# Editing a minibinder against flavodoxin

The binder covers a largely hydrophobic helix and a neighbouring loop on flavodoxin from Alphaproteobacteria. Every structure and binding outcome here comes from computation, and none has been measured.

Target sequence: MTKVLVVYYSRTGHTRQIAEAIASACGGDLEAILEPRSRMGVFGFIRSVIESLWESVAEIAPSKKSPGDYDLVILGTPVWAGNMSSPMRAYIRRYRERLPRVAFFCSLIGANPDKALPKMAAACGKDAAATLEVRESELQAGAHTAKISDFLKSIEL

Starting binder, 72 residues: DEEAKAALLAAMYQANLEEGTSPDEAQRFVDYFDSVGAAETFLEKVKNGDDSTEDYGQEVIDRFMAEEAAAQ

Computed backbone of the complex, before any changes:
Amino acid sequence: MTKVLVVYYSRTGHTRQIAEAIASACGGDLEAILEPRSRMGVFGFIRSVIESLWESVAEIAPSKKSPGDYDLVILGTPVWAGNMSSPMRAYIRRYRERLPRVAFFCSLIGANPDKALPKMAAACGKDAAATLEVRESELQAGAHTAKISDFLKSIEL
Amino acid sequence: DEEAKAALLAAMYQANLEEGTSPDEAQRFVDYFDSVGAAETFLEKVKNGDDSTEDYGQEVIDRFMAEEAAAQ
Repeated sequence: MTKVLVVYYSRTGHTRQIAEAIASACGGDLEAILEPRSRMGVFGFIRSVIESLWESVAEIAPSKKSPGDYDLVILGTPVWAGNMSSPMRAYIRRYRERLPRVAFFCSLIGANPDKALPKMAAACGKDAAATLEVRESELQAGAHTAKISDFLKSIEL
Repeated sequence: DEEAKAALLAAMYQANLEEGTSPDEAQRFVDYFDSVGAAETFLEKVKNGDDSTEDYGQEVIDRFMAEEAAAQ
């Protein structure tokens, strides 16, 4: 049995919903990236977009689960300005040396360049075993379930 | 930085729509934010990690709302 950890950052709950569905489908554990500074509201969103564009590294709380205890870590982030969130960048920077095999997912609103996934691989220093993109419209329509099934099948989960 | 300013204004418009603001009012706020130099001030605060960014944004909202009320 592959031991899976799903690590995610979520501002408004969309990425969390995807992460929960993935963990439920594969029997994985969940880890939310927590930070002391709120990003809620219009200006919290704007700051988040700018920090992603500028590749900033957020301040985050220590993780409760060690990624080194798992066979696979699935990393999930919203995509803003074509890039990963600054909390996810901080997580990868902090735990890079303990990451086992990785896979990525992201949530996004519109058509964006796919800069985020290559930049996540570069930050981890390794290629993802699989990637998943879920648009917020797909999440609202429930189409994400089939995409999650395909994603997990591609990594034999 | 023109790319960052464009991203800021686009994010602002979208966030206002998601909060239920009409497209016309959202665009008027975005135009106001740009016209008073607030976009540049906001970007500088984000660049410097200044914790006052949300308070500053609220000041600009309050001013915009006061000017909108006076124009009616």

The target helix presents Val42, Phe43, Phe45, Ile46, Arg47, Val49, Ile50, Leu53 and Trp54, while the loop supplies Arg37. All edits are to the binder. Each mutant is built on and compared with the reference, the best design so far, which begins as the starting binder.

## A7I+E18M

Problem: In binder helix 1, Ala7 grazes target Val49, Ile50 and Leu53, and Glu18 grazes target Ile109. Does A7I+E18M leave binding intact?

Solution: Yes, predicted binding is essentially untouched, and the reference stays. Ile7 packs against target Leu53 while binder Glu3 loses that contact, possibly an even trade. Met18 finds no lasting partner, and binder Asp50 loses its backbone hydrogen bond to target Arg37.

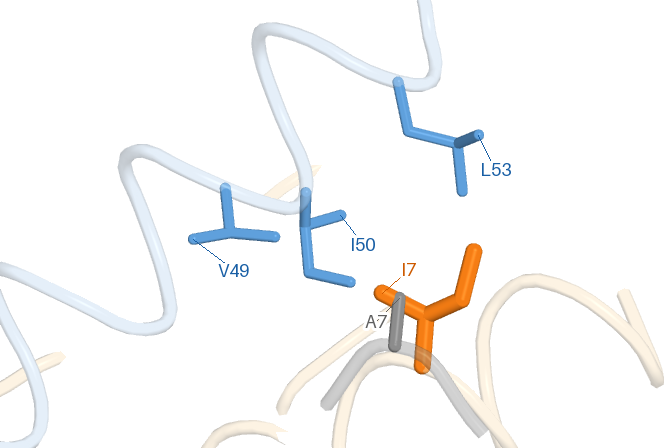
A7I near target Val49, Ile50 and Leu53, with the old side chain gray, the new one orange and target residues blue. Each close-up shows one of several predicted models, with close polar atoms joined by dashes; the text counts only contacts that most of the models share.

## N16L+E54D

Problem: Asn16 in binder helix 1 brushes target Val42, and Glu54 in helix 4 brushes target Phe43. True or false: N16L+E54D weakens binding.

Solution: False, predicted binding strengthens, and this mutant becomes the reference. Leu16 still only skims target Val42, and Asp54 skims target Phe43 and Gly44. Such faint contacts do not explain the gain.

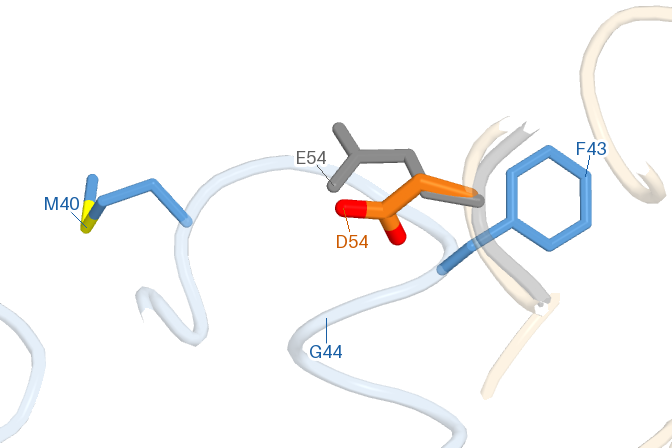
E54D beside target Met40, Phe43 and Gly44.

## V46D+G57I

Problem: Val46 in binder helix 3 rests against target Arg47, Ile50 and Trp54, while Gly57 in helix 4 lightly touches target Phe43. Would you keep V46D+G57I or drop it?

Solution: Drop it; predicted binding suffers badly. No reliable bound structure emerges. Burying a charge among hydrophobic groups could be responsible, as could adding bulk where glycine sits.

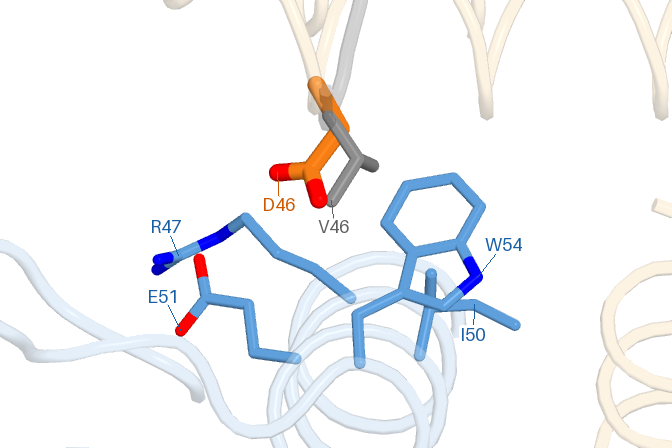
V46D, overlaid on the earlier pose, near target Arg47, Ile50, Glu51 and Trp54.

## A7L+M12A

Problem: In binder helix 1, Ala7 just reaches target Val49, Ile50 and Leu53, and Met12 packs against target Ile46. Is A7L+M12A beneficial?

Solution: Yes, it is predicted to help, and becomes the reference. Leu7 packs against target Val49 and Leu53, and Ala12 still meets target Ile46. Binder Asp54 gains packing with target Phe43 and a salt bridge to target Arg47, which binder Thr53 now also contacts, though Ala11 and Thr53 lose other contacts. The binder may settle more snugly, but neither edit can be credited alone.

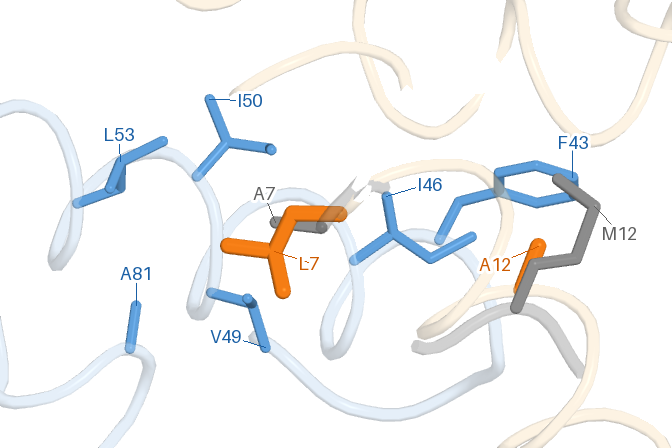
A7L and M12A near target Ile46, Val49, Ile50 and Leu53.

## F29I+D54N

Problem: Phe29 in binder helix 2 and binder Asp54 both lean on target Phe43, and Asp54 pairs with target Arg47. Does F29I+D54N leave binding intact?

Solution: No, it impairs predicted binding and is set aside. Ile29 has no stable target contact, and Asn54 only grazes the surface. Lost aromatic packing and the missing salt bridge are both plausible causes.

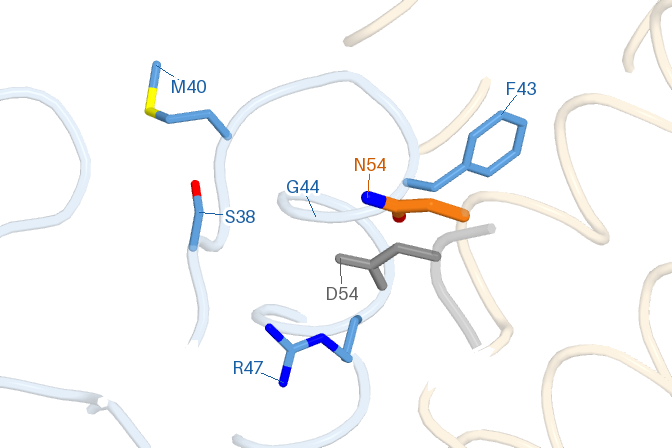
D54N near target Met40, Phe43, Gly44 and Arg47.

## L16N+D54E

Problem: Binder Leu16 skims target Val42, while binder Asp54 engages target Phe43 and Arg47. True or false: L16N+D54E, restoring the starting residues, weakens binding.

Solution: True, predicted binding is far weaker, so the reference stays. Asn16 still skims target Val42. Glu54 keeps both partners and adds a salt bridge to target Arg37, although binder Thr53 leaves target Arg47. The contacts hardly explain so large a loss, and extra salt bridges evidently guarantee nothing.

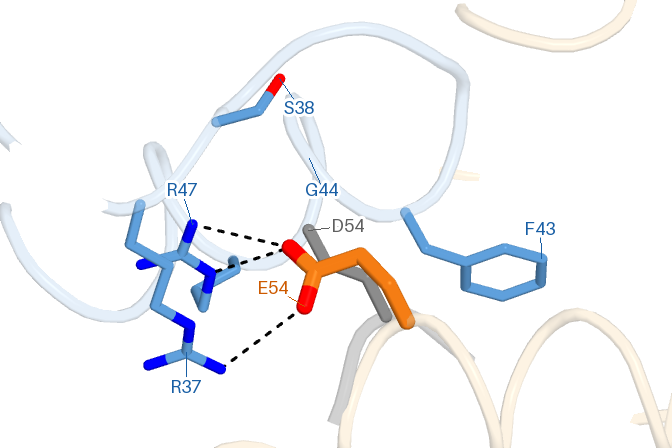
D54E among target Arg37, Phe43 and Arg47.

## A11G+A15M

Problem: In binder helix 1, Ala11 sits against target Phe45 and Ala15 against target Val42. Would you keep A11G+A15M or drop it?

Solution: Drop it; modelled binding falls sharply. The complex cannot be placed with confidence. Glycine may destabilize the helix, or methionine may overfill a space suited to alanine.

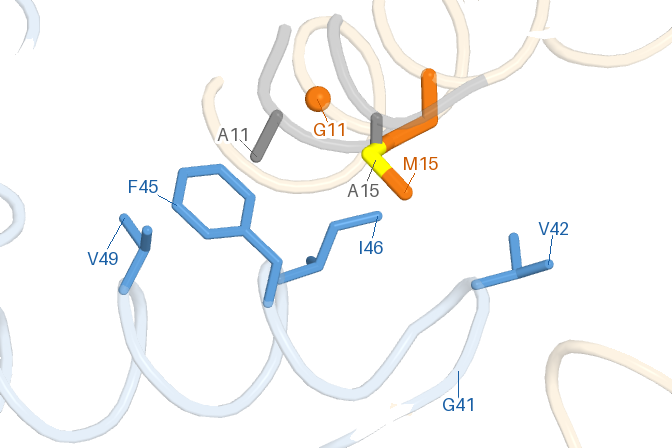
A11G and A15M facing target Val42, Phe45 and Ile46.

## K47I+Q58I

Problem: Lys47 in binder helix 3 lies against target Trp54, and Gln58 in helix 4 grazes target Phe43. Is K47I+Q58I beneficial?

Solution: No, it is predicted to be highly detrimental and is discarded. Without a dependable pose, the cause is uncertain. Rigid, branched isoleucine may be a poor substitute for these flexible, polar side chains.

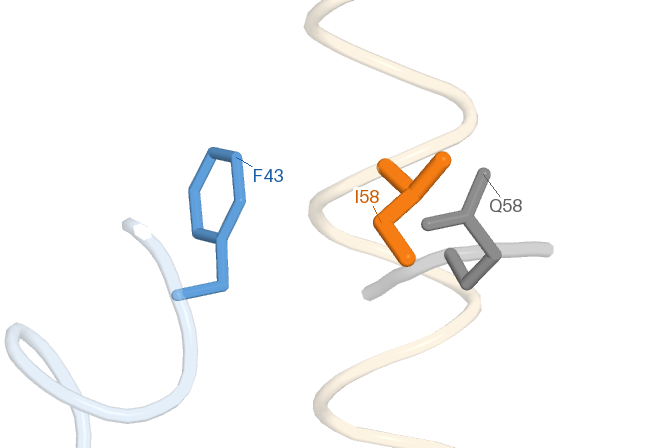
Q58I beside target Phe43.

## I61Y

Problem: Ile61 in binder helix 4 packs against target Phe43. Does I61Y leave binding intact?

Solution: Yes, and it improves predicted binding, giving a new reference. Tyr61 keeps the same partner. With only one edit, the gain belongs to this position, probably because an aromatic ring fits the target's phenylalanine better.

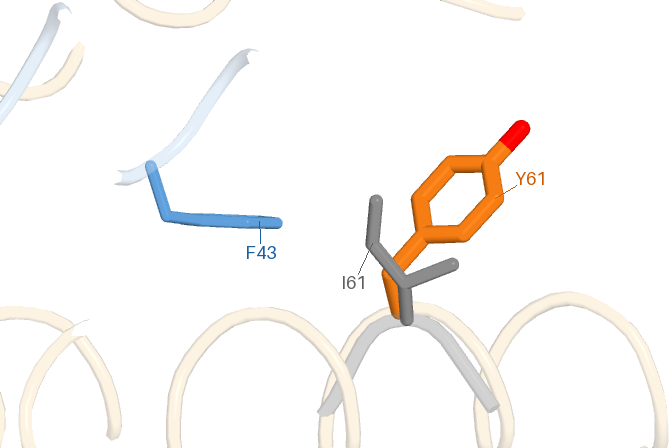
I61Y beside target Phe43.

## L7I

Problem: Binder Leu7 now spans target Val49, Ile50 and Leu53. True or false: L7I weakens binding.

Solution: False; predicted binding barely shifts, and Leu7 stays. Ile7 packs only against target Leu53, but binder Ala11 picks up target Val49, perhaps compensating. Either aliphatic shape seems acceptable here.

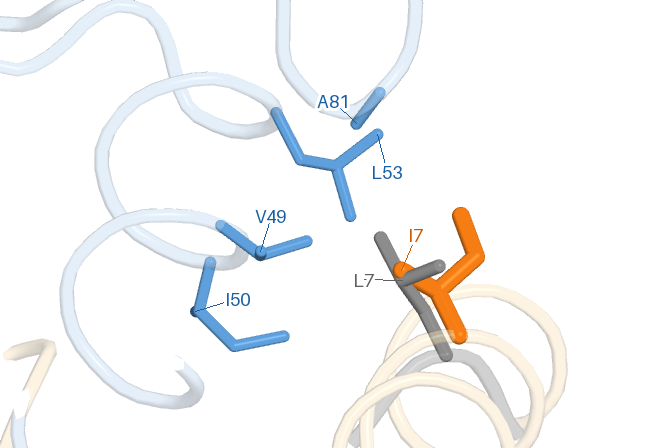
L7I near target Val49, Ile50 and Leu53.

## D51P+T53D

Problem: Asp51 in a binder loop forms a salt bridge with target Arg37, and Thr53 in helix 4 contacts target Arg47. Would you keep D51P+T53D or drop it?

Solution: Either way; computed binding is about the same, so the reference stands. Pro51 only brushes target Arg37, and binder Asp50 loses its hydrogen bond there. However, Asp53 pairs with both arginines, and binder Asp54 also reaches target Arg37. Relocating the negative charge apparently offsets the losses.

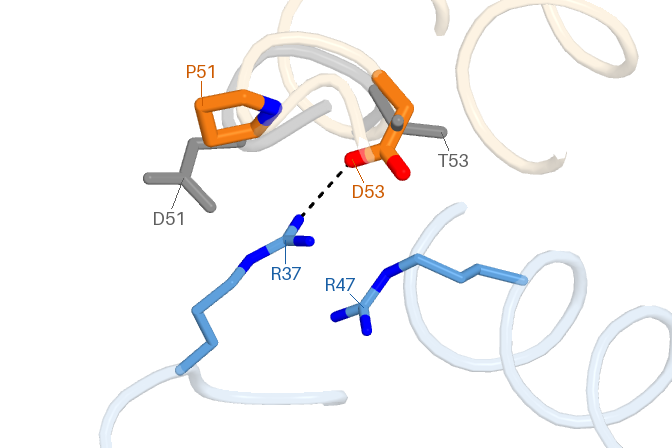
D51P and T53D near target Arg37 and Arg47.

## E19F+K47H

Problem: Glu19 in binder helix 1 contacts target Val42, and binder Lys47 contacts target Trp54. Is E19F+K47H beneficial?

Solution: No, it is predicted to be detrimental and is left behind. Phe19 packs against target Gly41 and Val42, and His47 retains target Trp54. No partner is lost, so the contacts leave the decline unexplained.

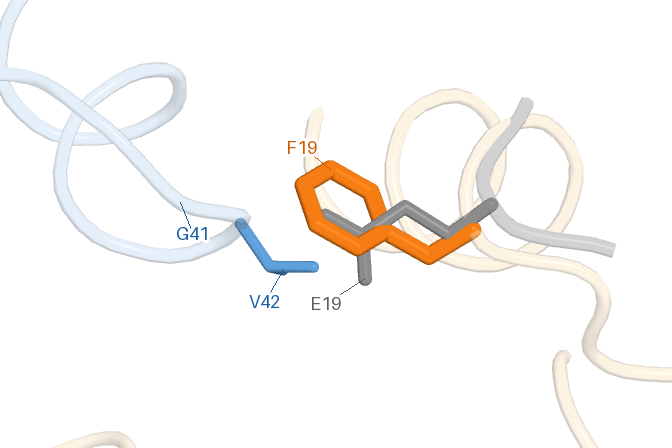
E19F beside target Gly41 and Val42.

## D54S

Problem: Binder Asp54 packs against target Phe43 and pairs with target Arg47. Does D54S leave binding intact?

Solution: No, it severely impairs predicted binding, and Asp54 stays. Ser54 merely grazes target Phe43 and Gly44. Shorter and uncharged, it apparently replaces neither the packing nor the salt bridge.

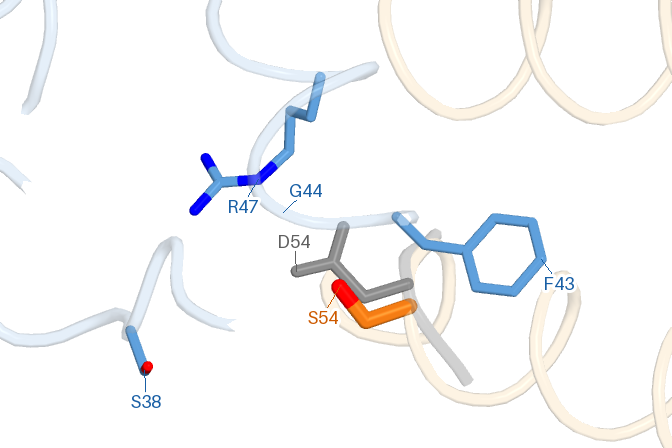
D54S near target Phe43, Gly44 and Arg47.

## L8M+F42L

Problem: Leu8 in binder helix 1 meets target Ile46, and Phe42 in helix 3 covers target Phe43, Ile46 and Arg47. True or false: L8M+F42L weakens binding.

Solution: True, modelled binding weakens, and the reference stays. Met8 reaches target Ile46 and Ile50, but Leu42 makes only glancing contact with target Phe43 and Ile46. Losing the ring probably outweighs the added reach.

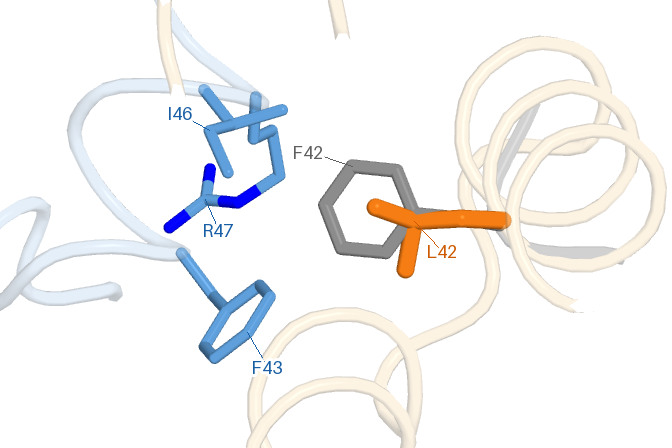
F42L facing target Phe43, Ile46 and Arg47.

## A4I+V46Y

Problem: Ala4 in binder helix 1 touches target Trp54, and binder Val46 nestles among target Arg47, Ile50 and Trp54. Would you keep A4I+V46Y or drop it?

Solution: Drop it; predicted binding suffers greatly. No trustworthy pose is found. Both edits enlarge side chains beside the target's tryptophan, so crowding is plausible.

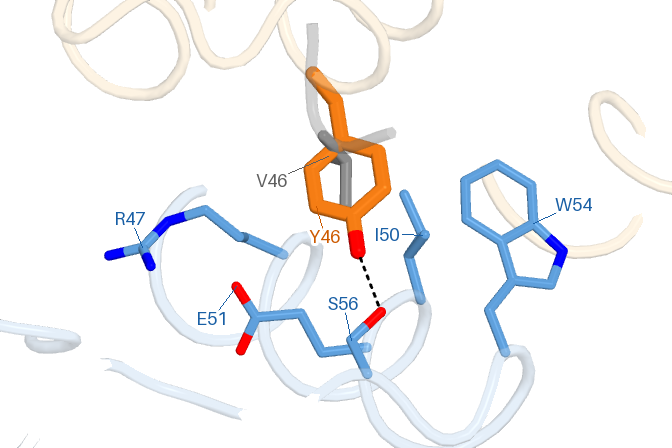
V46Y near target Arg47, Ile50, Glu51 and Trp54.

## A12I+F42Y

Problem: Binder Ala12 and Phe42 both touch target Ile46, and Phe42 also covers target Phe43 and Arg47. Is A12I+F42Y beneficial?

Solution: No, it is predicted to be very harmful and is rejected. Ile12 adds target Phe43, and Tyr42 keeps its packing while hydrogen bonding to the target backbone at Phe43 and Arg47. Yet binder Leu8, Leu16 and Tyr61 lose their packing, suggesting that the added bulk displaces neighbours.

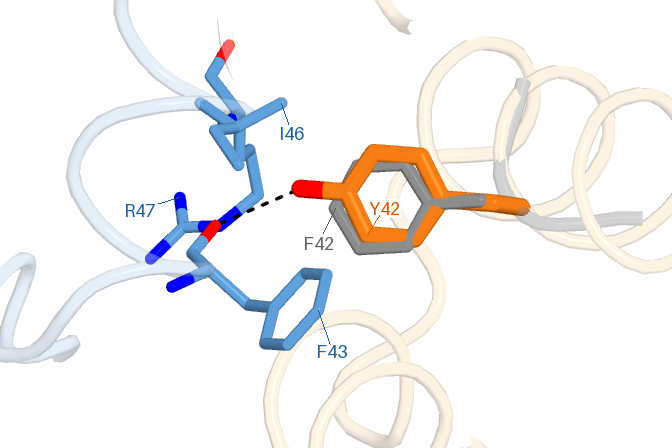
F42Y against target Phe43, Ile46 and Arg47.

## L8M+G57N

Problem: Binder Leu8 rests on target Ile46, and binder Gly57 lies just within reach of target Phe43. Does L8M+G57N leave binding intact?

Solution: No, predicted binding deteriorates drastically, and the reference stays. The bound arrangement becomes uncertain. Met8 allows a pose in L8M+F42L, whereas neither mutant replacing Gly57 does, hinting that position 57 has little room.

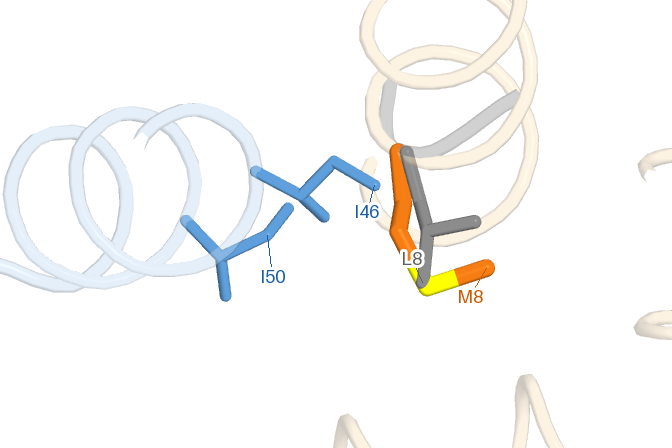
L8M near target Ile46 and Ile50.

## L7Y+L43R

Problem: Binder Leu7 covers target Val49, Ile50 and Leu53, while Leu43 in helix 3 packs against target Ile50 and Trp54. True or false: L7Y+L43R weakens binding.

Solution: True, predicted binding weakens, so neither edit is kept. Tyr7 contacts target Val49, Leu53 and Ala81, and Arg43 retains only target Trp54. Both give up target Ile50, which may explain the loss, as may placing a charge on this hydrophobic patch.

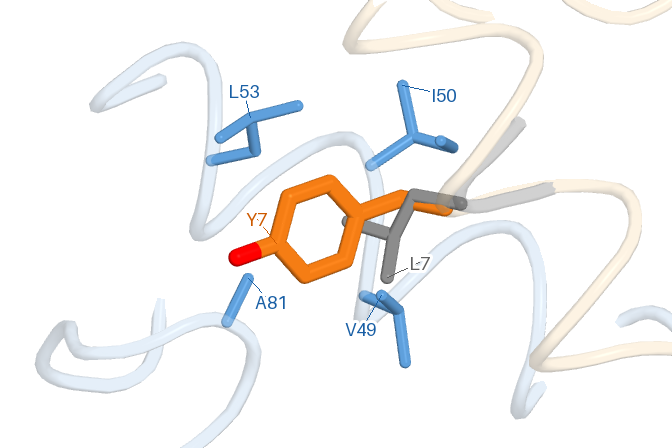
L7Y near target Val49, Ile50, Leu53 and Ala81.

## D54N

Problem: Binder Asp54 lies against target Phe43, with its carboxylate paired to target Arg47. Would you keep D54N on its own or drop it?

Solution: Drop it; predicted binding is far worse. Asn54 still packs against target Phe43, but the salt bridge disappears and binder Thr53 leaves target Arg47. Asparagine is nearly the same size as aspartate, so charge is the likely difference.

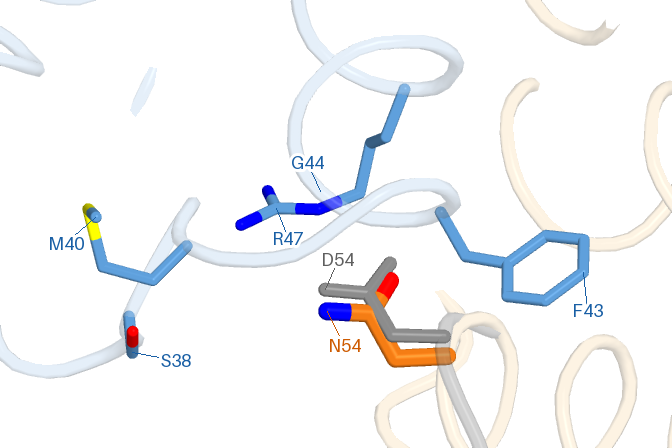
D54N beside target Phe43, Gly44 and Arg47.

## What this target wants from a binder

The best design carries A7L+M12A+N16L+E54D+I61Y. It is predicted to bind far better than the starting binder, with a confidently modelled interface.

Final binder: DEEAKALLLAAAYQALLEEGTSPDEAQRFVDYFDSVGAAETFLEKVKNGDDSTDDYGQEVYDRFMAEEAAAQ

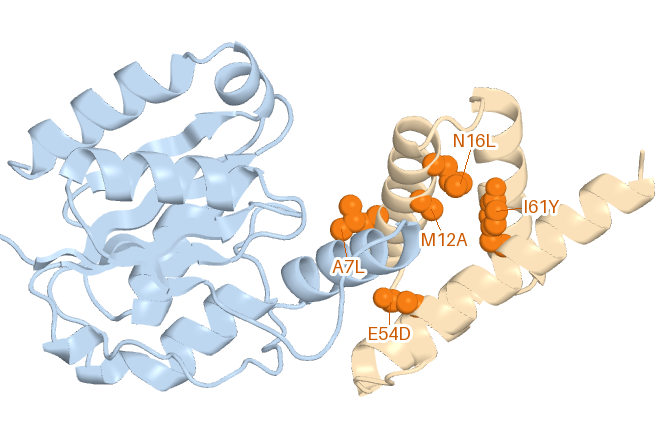
The final complex, with the target pale blue, the binder pale orange and side chains that differ from the start as orange spheres.

The predictions favor a close hydrophobic fit along the target helix. Target Phe43 is surrounded by binder Phe29, Phe33, Phe42 and Tyr61, with the benefit of an aromatic ring isolated at position 61. Binder Leu8, Leu43 and Val46 cover target Ile46, Ile50 and Trp54, and either leucine or isoleucine serves at binder position 7. Small side chains appear to suit binder positions 4, 11, 12, 15 and 57, although that evidence comes from paired edits.

They also favor acidic partners for the target's arginines. Binder Asp54 is the clearest case: serine and asparagine each greatly weaken predicted binding, and glutamate fares poorly alongside Asn16. The acid facing target Arg37 seems more movable.

The modelled outcomes argue against neutralizing binder Asp54, putting charges on the hydrophobic patch, removing rings around target Phe43, or adding bulk where the helices already meet closely. New contacts alone do not ensure better predicted binding.